Mutating a minibinder against a Mucilaginibacter DUF4783 protein

The target was a DUF4783 domain-containing protein from Mucilaginibacter.

Target sequence: MKVIYLHSIILLFLQPLGVKADPIDNIMHMLRQGNTYELSKLFSDNVEVTVLDSDNSLDKATAVPALDKFFADNKPKSVRLFHKIDSNPNYLFGVVFLNTDKGLYRIALTLDKHGTEMKIVEMRIEVEKTK

Starting binder sequence: DELEFAKYLTPEELSEALKMRDYLGSQGNPNESPEEKRKRKKYKRRYLEILFIAAERKKRAQNQ

A model of the two together, with the target as the first chain:
């Protein structure tokens, strides 16, 4: 009897709490680091990236240097998840807040499943409306 | 947290938010037309507005 409960307790302690391969958590980590290289690996071939109130979307090749400049000008301090929609396993819409040395930004992310991977198909960085 | 989100909306606001969420959750189509793309961006903007309303109400409730 007691040996059975010990094995059950061990199994409970071995269960990872909140450990998931959630693509939004990985992206938040890359954003906090300003890691454009790792982030670009998640871009779909036809990604649309908008940096700061532009109606002109950037493609994959032009988005990388634009994001490098953004992180150079705005050093990340922290990232928090505001909300996500992930009820369809082939689609994720998420919004995160990026706190930087120059202010607060909101980043909207749209991911689609391409094969076995979730790829970024849209990323939009805007100034958050605060004083 | 979706449950906490719904808690801070009127029934009308919640209904609108769920409609926007369902529309946005269905958009994994690479054949999206320019009009569908513009509608999706409009729905994303409106959905964010509703989320920020809920977040403001939650913040006010937590300051008691």
């Amino acid at each position: 009897m007691k040996v059975i409960y010990l094995h059950s307790i061990i199994l409970l302690f071995l269960q990872p709490l909140g450990v998931k391969a959630d693509p939004i958590d990985n992206i938040m980590h890359m954003l906090r680091q300003g890691n454009t290289y790792e982030l670009s690996k998640l871009f779909s071939d036809n990604v649309e990236v908008t940096v700061l109130d532009s109606d002109n979307s950037l493609d994959k090749a032009t988005a990388v240097p634009a994001l490098d400049k953004f992180f150079a000008d705005n050093k990340p301090k922290s990232v928090r998840l505001f909300h996500k929609i992930d009820s369809n396993p082939n689609y994720l819409f998420g919004v995160v807040f990026l706190n930087t040395d120059k202010g607060l930004y909101r980043i909207a992310l749209t991911l689609d499943k391409h094969g076995t991977e979730m790829k970024i198909v849209e990323m939009r960085i805007e100034v958050e409306k605060t004083k | 947290d979706e449950l906490e989100f719904a808690k801070y909306l009127t029934p009308e606001e919640l209904s609108e938010a769920l409609k926007m969420r369902d529309y946005l959750g269905s958009q994994g189509n690479p054949n999206e037309s320019p009009e569908e793309k513009r509608k999706r961006k409009k729905y994303k903007r409106r959905y964010l507005e509703i989320l920020f309303i809920a977040a403001e109400r939650k913040k006010r409730a937590q300051n008691q």

All structures and outcomes below were predicted computationally, and none was tested by experiment.

1. The first candidate carried Phe52Leu in the binder's second helix, where the phenylalanine lay against target Phe82, Phe97 and Arg106. The mutation was predicted to boost binding, and this candidate became the parent. Leucine gave up Phe97 but kept the other partners, while binder Leu48 now also reached Phe82 and Arg106. The smaller side chain may have let the helix settle more snugly.

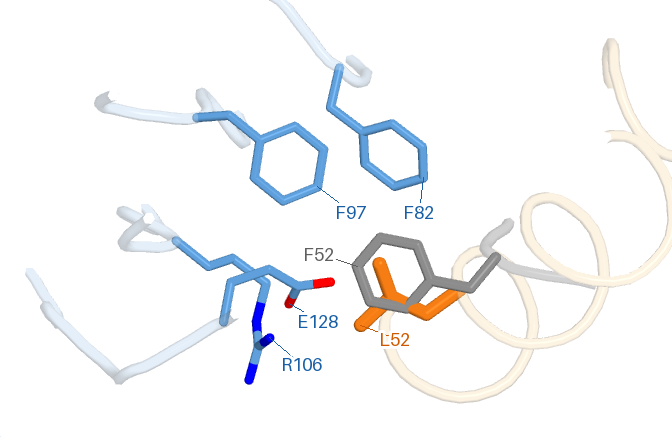
Phe52Leu is shown near target Phe82, Phe97, Arg106 and Glu128, with the old side chain gray, the new one orange and target residues blue. These views use one predicted model apiece and draw its polar contacts as dashes; the text counts only contacts that most of the models share.

2. Arg45Trp and Leu52Arg were made together in the second helix. Binder Arg45 had been near the like-charged target Arg124, and Leu52 had touched target Phe82 and Arg106. Predicted binding was weaker. No reliable binding arrangement emerged, so neither mutation could be singled out, although an arginine at position 52 might have been repelled by Arg106.

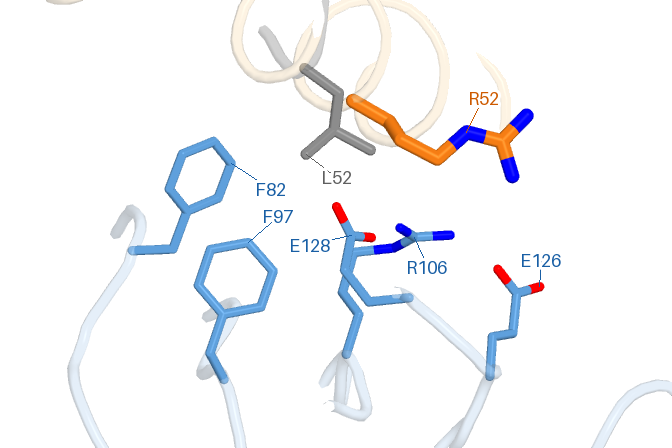
Leu52Arg is shown with target Phe82, Phe97, Arg106, Glu126 and Glu128.

3. Arg21Val replaced a first-helix residue that rested against target Ile85. This candidate was a much poorer predicted binder and could not be placed on the target with confidence. Valine may have been too short to stand in for arginine's long hydrocarbon stem, and its branching close to the backbone is less suited to a helix.

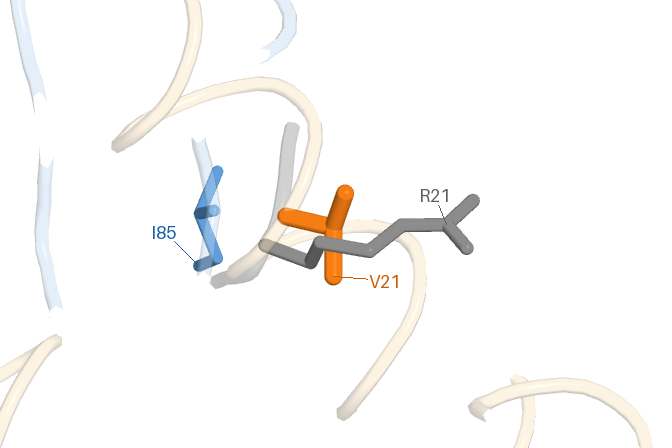
Arg21Val is shown beside target Ile85.

4. Lys44Ala shortened a second-helix side chain that touched target Phe93, hydrogen-bonded to Thr110 and formed a salt bridge with Glu122. The predicted effect was positive, making this candidate the parent. Alanine retained only Phe93, but binder Arg40 gained contact with target Thr110, and binder Lys41 with Glu122. The lysine's polar bonds had perhaps not repaid the cost of confining its positive charge there.

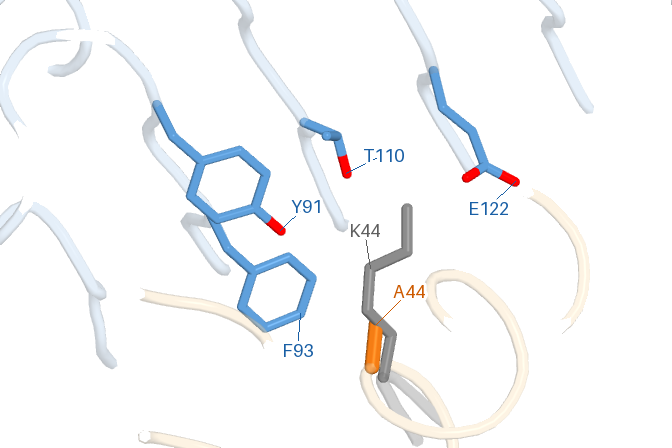
Lys44Ala is shown among target Tyr91, Phe93, Thr110 and Glu122.

5. Arg40His was paired with Ala55Asn, both in the second helix. Binder Arg40 had contacted target Tyr91 and Thr110 and made a salt bridge with Glu122, while Ala55 touched target Phe82. Predicted binding was essentially unchanged, and the parent was kept. Histidine stayed against Tyr91 and Thr110, adding a hydrogen bond to the former, and asparagine still met Phe82. Binder Arg45 took up a salt bridge with Glu122, possibly offsetting the one lost.

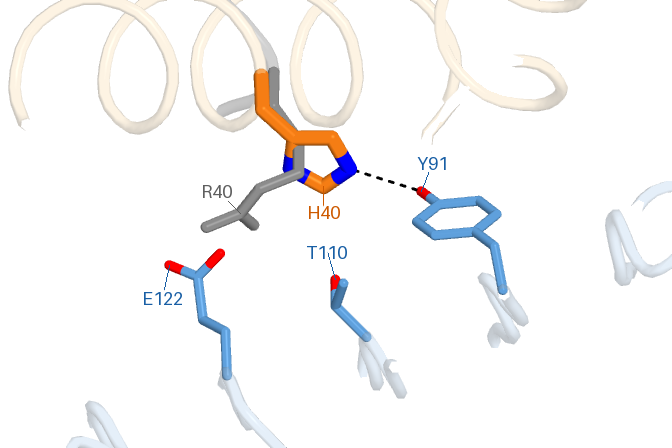
Arg40His is shown with target Tyr91, Thr110 and Glu122.

6. The next candidate combined Ser26Thr in the first helix with Leu51Phe in the second. Binder Ser26 had only grazed target Asn88, whereas Leu51 nestled against target Phe82 and His83. The pair was predicted to diminish binding greatly, and no dependable complex was obtained. Crowding by the larger ring at position 51 was a plausible cause, but that mutation was not tested alone.

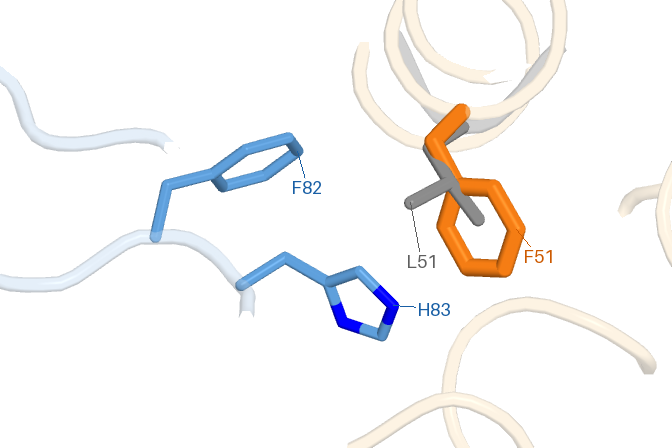
Leu51Phe is shown against target Phe82 and His83.

7. Met20Leu altered a first-helix residue that made no consistent contact with the target. The predicted effect was negative. Leucine did not engage the target either, so the contacts left this result unexplained.

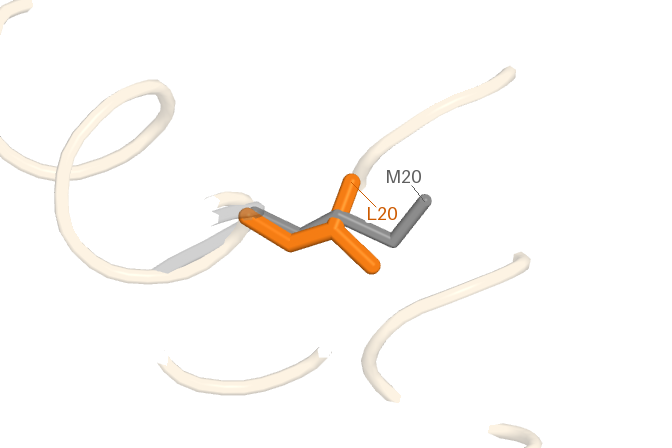
Met20Leu is shown with no target residue close enough to draw.

8. Leu52Tyr placed an aromatic ring where the binder's leucine met target Phe82 and Arg106. Predicted binding was far weaker. Tyrosine kept Arg106 but exchanged Phe82 for Val95. Elsewhere, binder Phe5, Arg40 and Lys41 lost their close contacts with target Phe82, Thr110 and Glu122, respectively. Together with the first candidate, this suggested that a ring at position 52 hindered the fit of the wider interface.

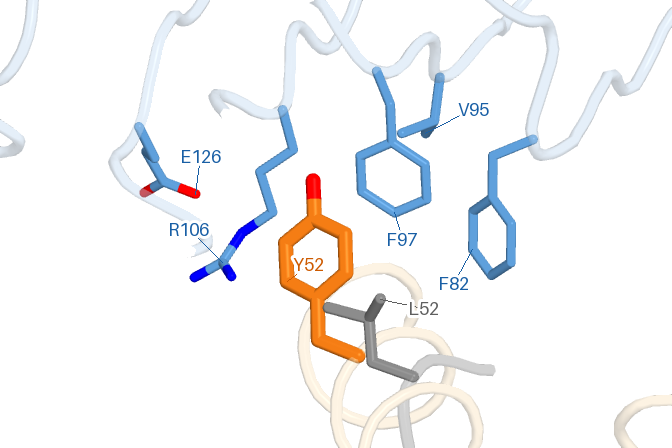
Leu52Tyr is shown with target Phe82, Val95, Phe97, Arg106 and Glu126.

9. Ala44Glu and Leu48Glu introduced acidic side chains one turn apart on the second helix. Binder Ala44 had touched target Phe93, and Leu48 had lain against target Phe82, Val95 and Arg106. The candidate was a far better predicted binder and became the parent. Binder Glu44 hydrogen-bonded to target Tyr91 and Thr110 while staying against Phe93. Binder Glu48 kept Val95 and formed salt bridges with target Arg106 and Arg124, and binder Arg45 came to rest against Arg124. These polar bonds apparently outweighed the new glutamates' proximity to the target's acidic Glu122 and Glu126, though each mutation's share was unknown.

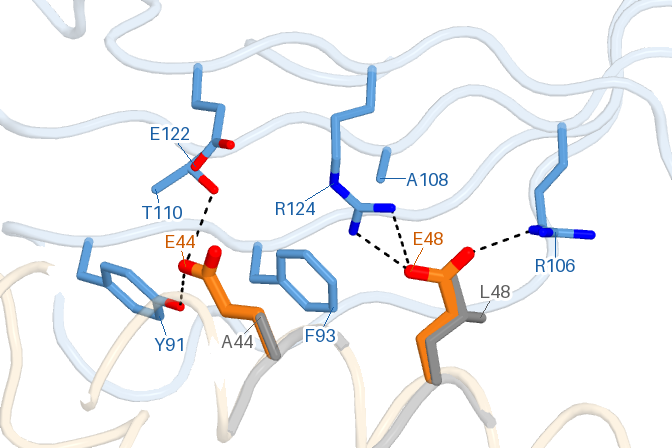
Ala44Glu and Leu48Glu are shown with target Tyr91, Phe93, Arg106, Ala108, Thr110, Glu122 and Arg124.

10. Gly25Leu and Gln27Glu changed the end of the first helix and the following loop. Both original residues made backbone hydrogen bonds to target Asn88, and Gln27 also touched target Tyr91. The predicted effect was neutral, so neither mutation was retained. Leucine preserved the backbone bond and reached target Ile85, and binder Glu48 gained contact with target Phe93, but Glu27 had no lasting partner. Gains and losses may have cancelled.

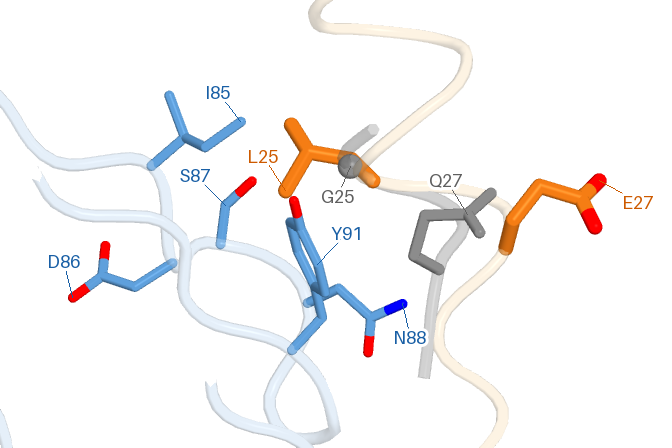
Gly25Leu and Gln27Glu are shown near target Ile85, Asp86, Ser87, Asn88 and Tyr91.

11. Lys37Met removed a second-helix charge that formed a salt bridge with the target's Glu48. Predicted binding stayed about level, and the parent stood. Methionine made no persistent target contact, and binder Arg45 switched its salt bridge from target Glu126 to Glu122. The lysine's bridge seemed to contribute little, as is common for ion pairs exposed to water.

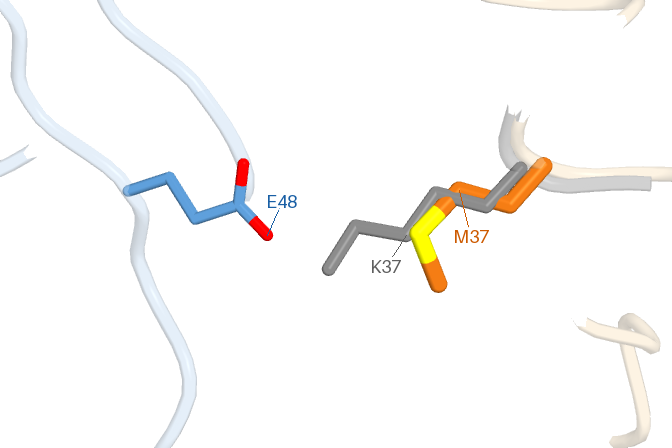
Lys37Met is shown near the target's Glu48.

12. Leu24Lys put a charge on the first helix, where leucine lay against target Ile85 and Tyr91. The mutation was predicted to diminish binding sharply, and the candidate had no trustworthy position on the target. Lysine probably could not replace leucine's nonpolar contact without partly burying its charge.

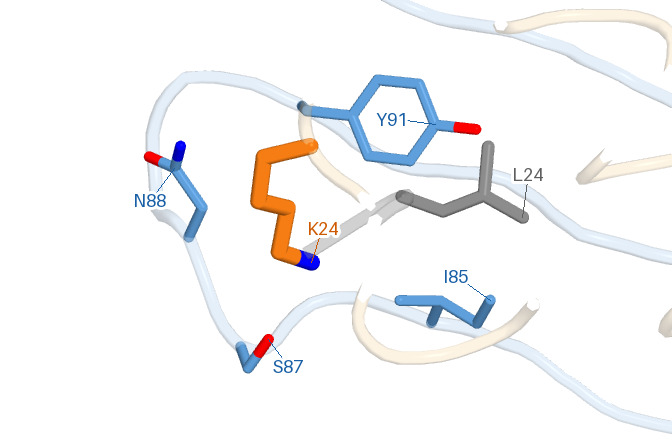
Leu24Lys is shown with target Ile85, Ser87, Asn88 and Tyr91, with the variant superimposed on the parent's pose.

13. Phe5Tyr added a hydroxyl group to a binder loop residue that touched target Phe82. The candidate was neither a better nor a poorer predicted binder and was set aside. Tyrosine made the same contact, suggesting that either ring could serve.

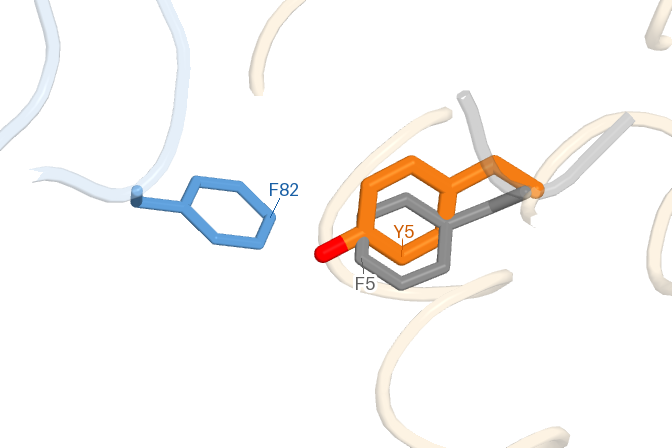
Phe5Tyr is shown beside target Phe82.

14. Lys37Arg kept the positive charge at the binder position paired with the target's Glu48. The predicted effect was negligible, and lysine was retained. Arginine only brushed the glutamate, which, like the methionine result, implied that this salt bridge was dispensable.

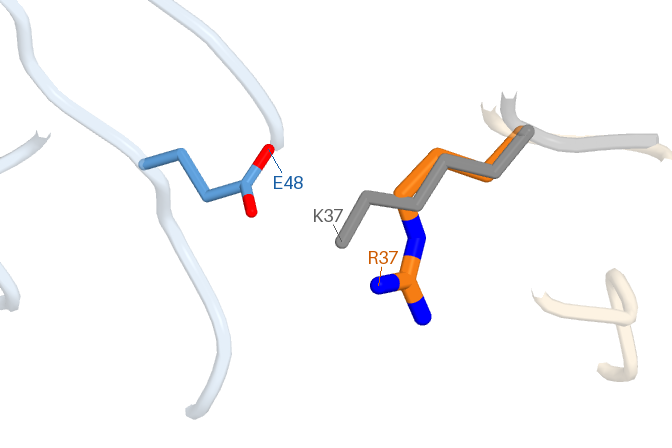
Lys37Arg is shown near the target's Glu48.

15. Ser26Arg lengthened a first-helix side chain that had only glancing contact with target Asn88. Predicted binding hardly moved, and the parent was unchanged. Arginine likewise just skimmed Asn88, so its extra length presumably extended into solvent.

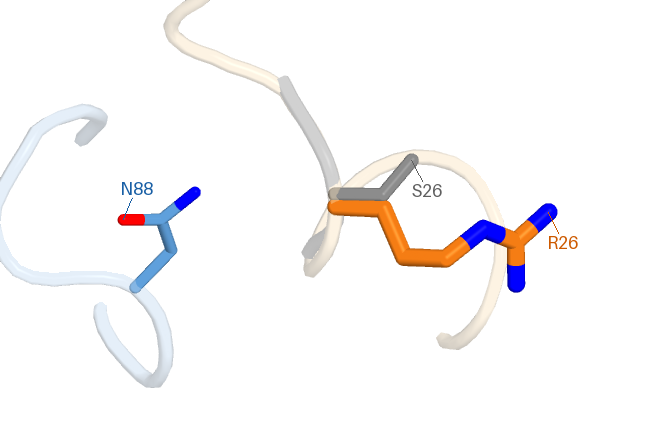
Ser26Arg is shown near target Asn88.

16. Ser26His was combined with Lys41Pro. Binder Ser26 lay at the fringe of target Asn88, while Lys41, in the second helix, formed a salt bridge with the target's Glu48 and touched Glu122. The predicted effect was strongly negative. The binder shifted on the target, Pro41 held no regular contact, and binder Arg45 no longer rested against target Arg124. Histidine remained marginal to Asn88. Proline, which cannot donate a helical backbone hydrogen bond, was the likelier cause, although it was not tested separately.

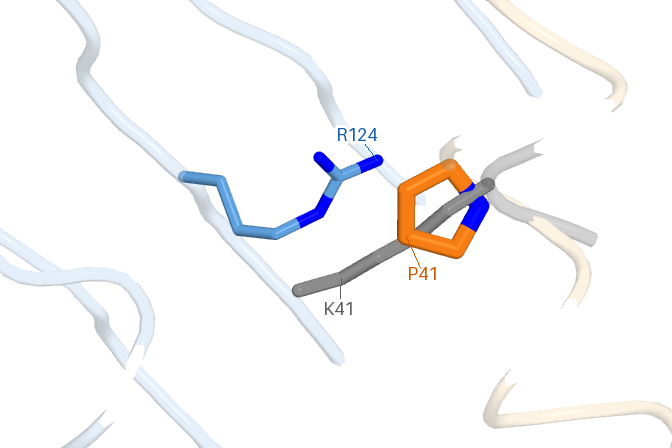
Lys41Pro is shown with target Arg124, with the parent superimposed on the candidate's pose.

The best design was candidate 9, which differed from the start by Lys44Glu, Leu48Glu and Phe52Leu. Its interface was modelled with confidence, and its predicted binding was far stronger than that of the starting binder.

Final binder sequence: DELEFAKYLTPEELSEALKMRDYLGSQGNPNESPEEKRKRKKYERRYEEILLIAAERKKRAQNQ

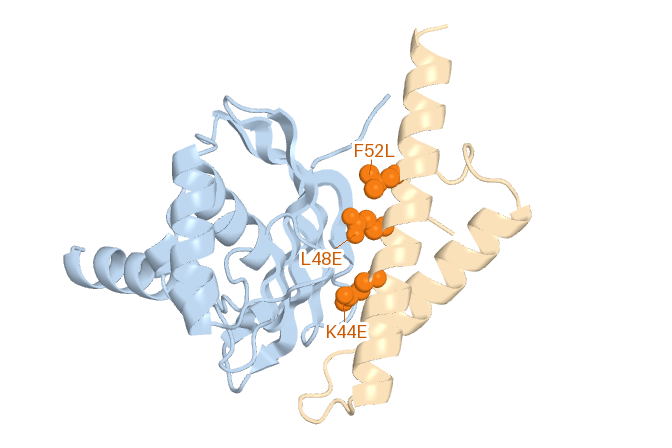
The final complex is shown with the target pale blue, the binder pale orange and the side chains that differ from the start as orange spheres.

Overall, the predictions favored a binder that combined nonpolar contacts with well-placed acidic groups on the target's strands. Glutamates at binder positions 44 and 48 were favored as a pair, the first hydrogen-bonding to target Tyr91 and Thr110 and the second pairing with Arg106 and Arg124. Around target Phe82, leucine was preferred to an aromatic ring at binder position 52 and, less certainly, at 51. Target Ile85 appeared to need the nonpolar surfaces of binder Leu24 and the long Arg21. Binder Tyr47 also met target His83 and Ile85, but was never varied.

Binder positions 5, 26 and 37 tolerated the single mutations tried, with no predicted gain. The predictions argued against a charge at position 24, a short branched residue at 21, leucine in place of Met20 and, probably, proline within the second helix.